User: The target, a helix-turn-helix domain-containing protein from Bacillota, ends in a phenylalanine in the sequence used here. How does this nanobody meet that residue and the surface around it?

Target: MRLSEEDKKCIKILYRNGLNVKETEKLLNNDFSKDAIKKHIYRHLNEFRNEHIINISLNKNKLKKEFKNIIKNNF

Starting nanobody: QVQLQESGGGLVEAGGSLRLSCLGSGLISDLLKVGWFRQAPGKEREFVASIFVSSGRTNYADSVKGRFTISRDNAKNTVYLQMSSLKPEDTAVYYCAGRDLLFNKVWGQGTQVTVSS

Backbone model:
Amino acid sequence: MRLSEEDKKCIKILYRNGLNVKETEKLLNNDFSKDAIKKHIYRHLNEFRNEHIINISLNKNKLKKEFKNIIKNNF
Amino acid sequence: QVQLQESGGGLVEAGGSLRLSCLGSGLISDLLKVGWFRQAPGKEREFVASIFVSSGRTNYADSVKGRFTISRDNAKNTVYLQMSSLKPEDTAVYYCAGRDLLFNKVWGQGTQVTVSS
């Protein structure tokens, strides 16, 4: 399915904060394939690759804890 | 930072209906998730309903399934909680909450819902 402009905005922000394709798919809670997200990152977000890599390390523990809470109903 | 403001609370007879609104100071479309919680006197705050902003997928507490509906109106920058078949045990302060794309939690100030028998 096509990514909406809202989806593209969200993917960009999440990517820049160090989230991978699987995490992004689950946070958006959409039926989009991981492939659609992956292609968007590859084609359009290359300029943020270094920021993404740095933020993987900086955000790792926060992402693990907050990811579980955000996925669950109770925030 | 986005701020959330609830409205629409009040006094309603059992069996009645009420719609709560949650308005954002910034765009609701910039949030991952919006939800409603409630807290009755002497009890812990409990989850009521949530909506994933991008997909529109919803989740509900078992106690409100079939009676409450969460929805979003992007044009009005508002998330709603439509409450039907209200019971005295639904009496609580209802809070709107959000999770932004940087994982920050945002809470509203709350709106009182009182269901009389």

Expert: That residue is target F75, and binder K33, F37 and R99 lie against it. Binder L101 and F103 in CDR3 cover hydrophobic parts of the target's helices, while CDR2 meets the loop around target N29. Numbering is sequential along each chain, not by an antibody scheme. All structures and outcomes are computed rather than measured, with each effect resting on a prediction model's interface score.

User: What does the binder mutation G35S do in the first round?

Expert: Predicted binding is far weaker. G35 in CDR1 only grazes target F75, and with serine the nanobody has no reliable placement. There may be no room for a side chain here.

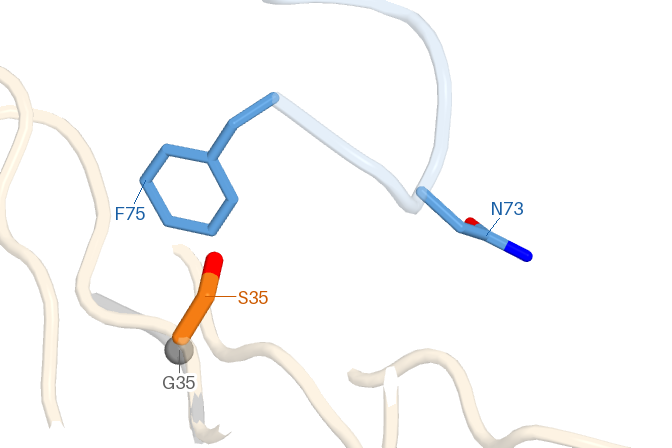
G35S overlaid on the earlier pose near target N73 and F75, with the old residue gray, the new one orange and the target's residues blue. In every panel, a dashed line is a polar contact in that particular model; the text counts only contacts that most of the models share.

User: And L101E, in CDR3?

Expert: It makes a far poorer predicted binder. Leucine rests on target C10, I13 and L14, whereas glutamate yields no dependable pose. Burying a charge in that greasy patch is probably costly. The starting design remains the current lead.

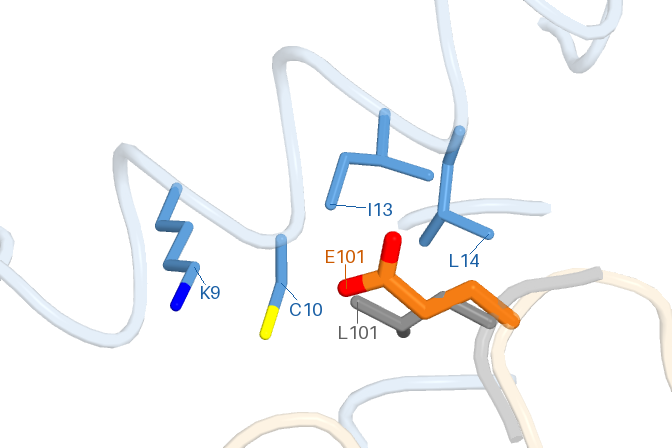
L101E overlaid on the earlier pose, with target K9, C10, I13 and L14.

User: What about R99Y, in the same loop?

Expert: It is superior by the score and becomes the current lead. Arginine forms a salt bridge with target E66, touches I70 and F75, and hydrogen bonds to the F75 backbone. Tyrosine hydrogen bonds to E66 and lies against E66, N69, I70 and F75, so its ring may fit this surface better while keeping a polar link. Elsewhere, binder L32 gains target L14, K33 gains packing against target I70, and N104 bonds to target K62, though binder N59 loses its packing against target N73.

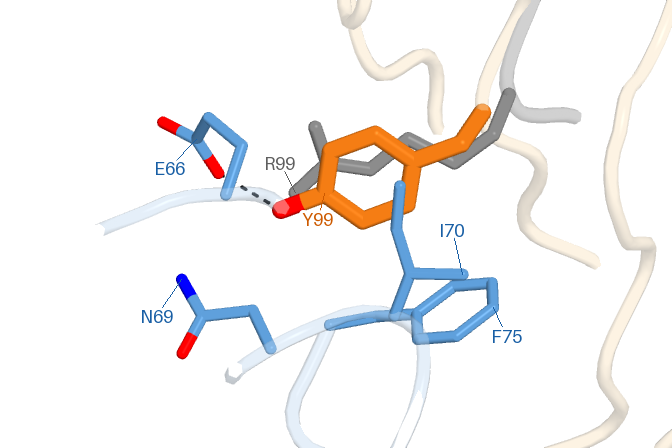
R99Y with target E66, N69, I70 and F75.

User: How does F103L fare?

Expert: Predicted binding is stronger, so the current lead now carries R99Y and F103L. In CDR3, phenylalanine reaches target L14, L19, L27, L63 and E66, while leucine touches L63, E66 and I70. The narrower reach doesn't explain the gain, though leucine may settle more easily against the helices.

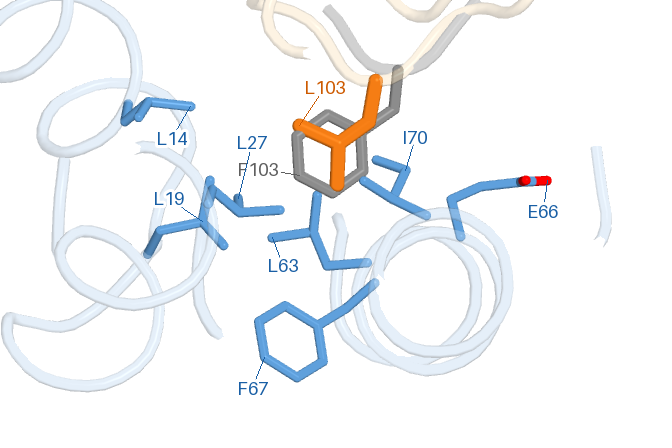
F103L with target L14, L19, L27, L63, E66 and I70.

User: What happens with R57K, in CDR2?

Expert: The score is essentially unchanged, and the mutation is not kept. Arginine touches and hydrogen bonds to target N29, while lysine forms a salt bridge with target D31. It looks like an even trade.

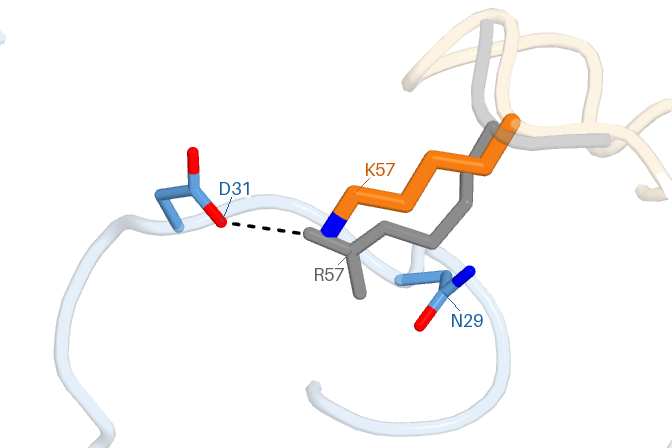
R57K with target N29 and D31.

User: And Y99M?

Expert: This variant is far inferior by the score. Tyrosine bonds to target E66 and covers I70 and F75, but methionine leaves the complex uncertain. A flexible hydrophobic chain apparently cannot stand in for the ring and its hydroxyl.

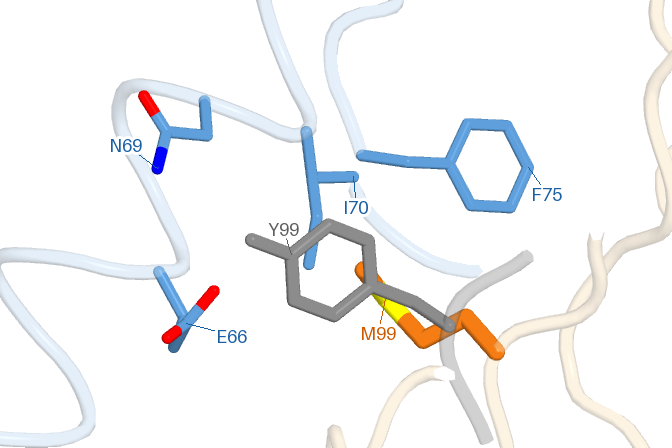
Y99M with target E66, N69, I70 and F75.

User: What does S54R do?

Expert: It leaves predicted binding much weaker. This CDR2 serine hydrogen bonds to target D7 and touches L28, whereas arginine lies against C10. Binder K33, F47 and S50 also lose contacts with target N73, as F47 shifts to N74 and F75. The long side chain seems to displace the wider interface.

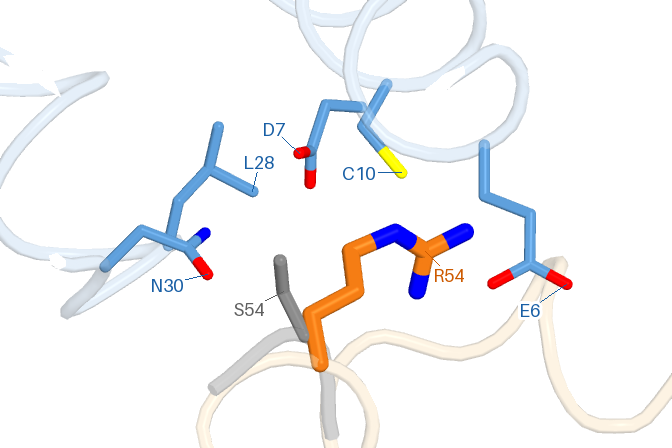
S54R with target D7, C10 and L28.

User: What about K33Q and Y99R together?

Expert: The pair gives a far poorer predicted binder. K33 in CDR1 hydrogen bonds to target N73 and the I70 backbone, while glutamine bonds to the N74 backbone instead, still touching F75. R99 regains its salt bridge with target E66, but binder F47 and S50 lose target N73, and binder L32 loses target L14. This round cannot divide the blame between the mutations.

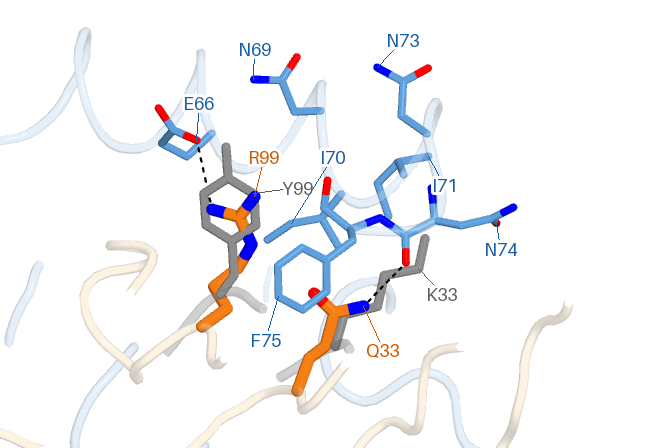
K33Q and Y99R with target E66, I70, N73, N74 and F75.

User: And A97F, at the base of CDR3?

Expert: By the score it is far inferior. Both side chains touch target F75, but with phenylalanine, binder K33 loses F75 and binder Y99 loses target E66. The added ring probably crowds its neighbors.

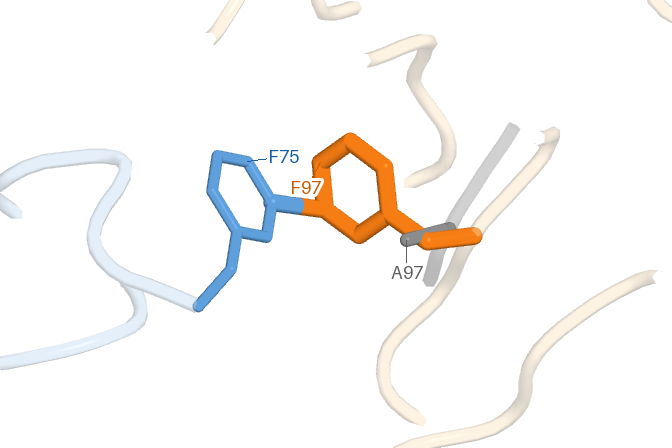
A97F with target F75.

User: How about L32Y, in CDR1?

Expert: Predicted binding is much weaker. Leucine nestles against target L14 and L27, and the tyrosine variant finds no convincing position. A larger side chain with a polar tip may not suit that hydrophobic spot.

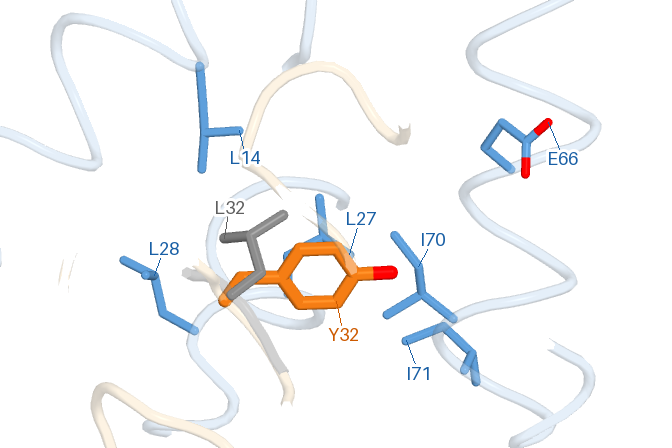
L32Y overlaid on the earlier pose, with target L14, L27, L28 and I70.

User: What comes of D30S with L103F?

Expert: The result is inferior by the score. D30 in CDR1 forms a salt bridge with target K9, while serine makes no lasting contact. F103 keeps the leucine's partners and adds target L19 and L27. Both mutations may cost something, since a charge pair disappears and phenylalanine has already ranked below leucine, but D30S is not tested alone.

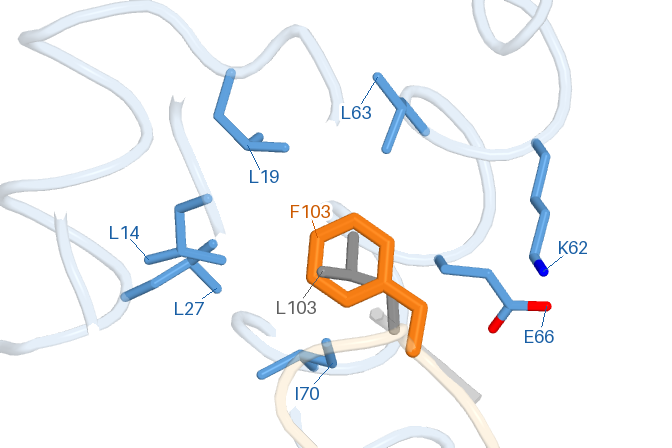
L103F with target L19, L27, L63, E66 and I70.

User: And G35I with L103M?

Expert: Together they make a much poorer predicted binder. In the current lead, G35 sits by target F75 and L103 meets target L63, E66 and I70, but this variant cannot be placed with confidence. Crowding at position 35 would agree with G35S, though methionine's share is unknown.

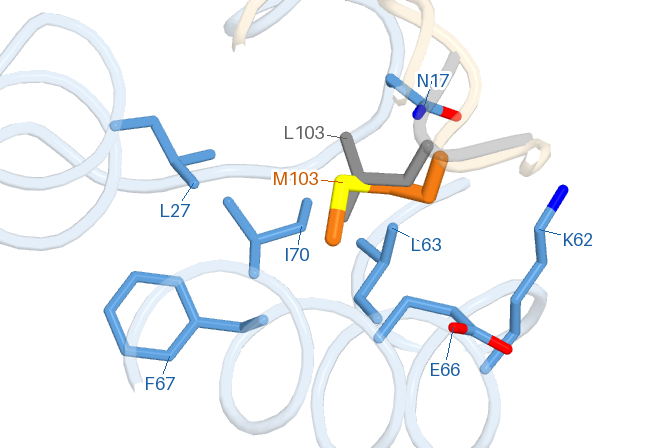
L103M overlaid on the earlier pose, with target L63, E66, F67 and I70.

User: What does Y99R do by itself?

Expert: Predicted binding is far weaker. Tyrosine's contacts with target E66, I70 and F75 give way to an unsettled complex. This supports the preference for tyrosine, but the contacts don't explain the severity, since arginine has a defined pose in the starting design and alongside K33Q.

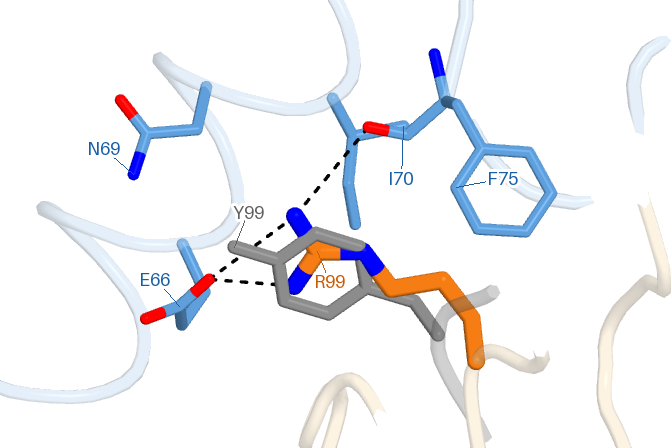
Y99R with target E66, N69, I70 and F75.

User: How do L32T and N59Y fare as a pair?

Expert: They are far inferior by the score. L32 lies against target L14 and L27, and N59 in CDR2 only brushes target N73. With both changed, no trustworthy pose emerges. Threonine may be too short and polar, or tyrosine too bulky, and the two effects can't be separated.

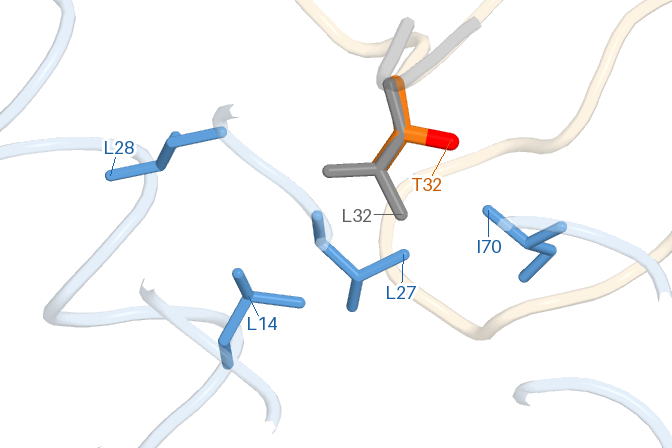
L32T with target L14, L27, L28 and I70.

User: What about F52L, in CDR2?

Expert: That is a far poorer predicted binder. Phenylalanine spans target L27 and N29, whereas leucine touches L28. Binder D30 loses its salt bridge to target K9, L32 loses target L14, and K33 loses its bond to the target I70 backbone. Despite new contacts near target F75, the ring's absence seems to leave CDR1 badly seated.

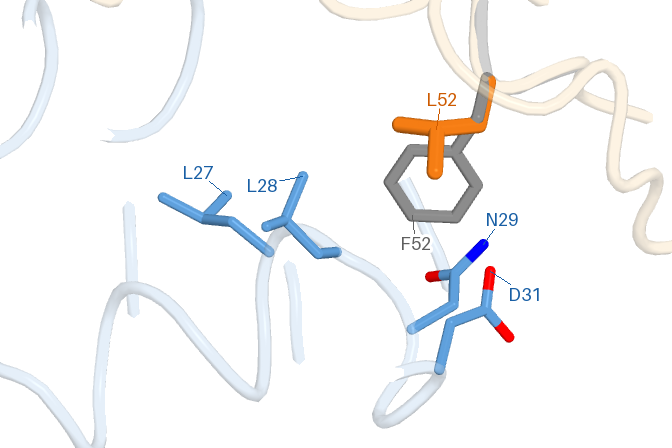
F52L with target L27, L28, N29 and D31, the old binder overlaid on the new pose.

User: And R57K together with L102D?

Expert: Predicted binding is stronger, and both mutations join the current lead. K57 again trades target N29 for a salt bridge with D31. In CDR3, D102 keeps the leucine's backbone hydrogen bond to target K62 and adds a bond to target N17, which the backbone of binder L101 now also engages. Since R57K alone is neutral, the gain probably comes from L102D, although the two could cooperate.

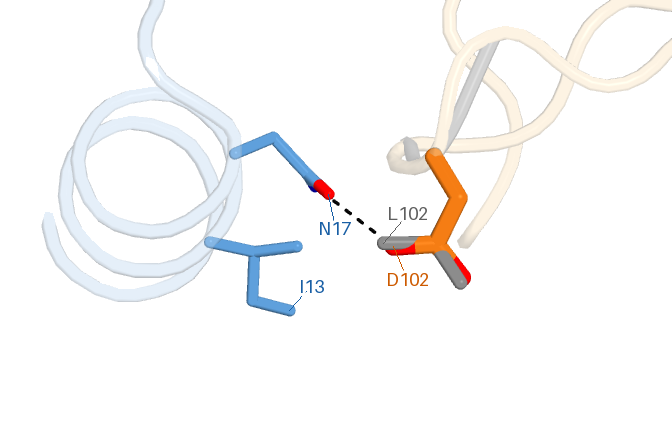
L102D with target I13 and N17.

User: Which design is best overall?

Expert: The one carrying R57K, R99Y, L102D and F103L. It is far superior to the start by the score, and its interface is confidently predicted, though real binding is unknown.

Final nanobody: QVQLQESGGGLVEAGGSLRLSCLGSGLISDLLKVGWFRQAPGKEREFVASIFVSSGKTNYADSVKGRFTISRDNAKNTVYLQMSSLKPEDTAVYYCAGYDLDLNKVWGQGTQVTVSS

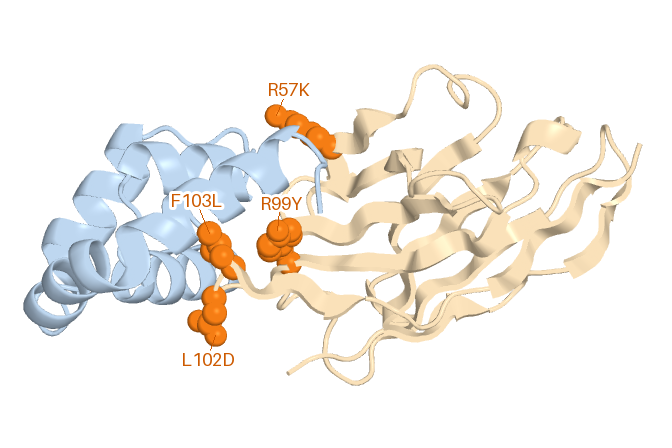
The whole final complex, with the target pale blue, the binder pale orange and side chains that differ from the start as orange spheres.

User: So what does this target want from a binder?

Expert: The predictions favor well-fitted hydrophobic side chains against the helices: binder L32 on target L14 and L27, binder L101 on target C10 and I13, and leucine over phenylalanine at binder 103. They favor rings at two other places, binder Y99 across target E66, I70 and F75, and binder F52 across target L27 and N29.

Around these, the favored design pairs polar groups: binder D30 with target K9, K33 with target N73 and the I70 backbone, S54 with target D7, and D102 with target N17. Lysine and arginine serve about equally at binder 57.

The predictions argue against enlarging binder G35 or A97 beside target F75, and against arginine at 54, glutamate at 101, tyrosine at 32, or giving up the rings at 52 and 99.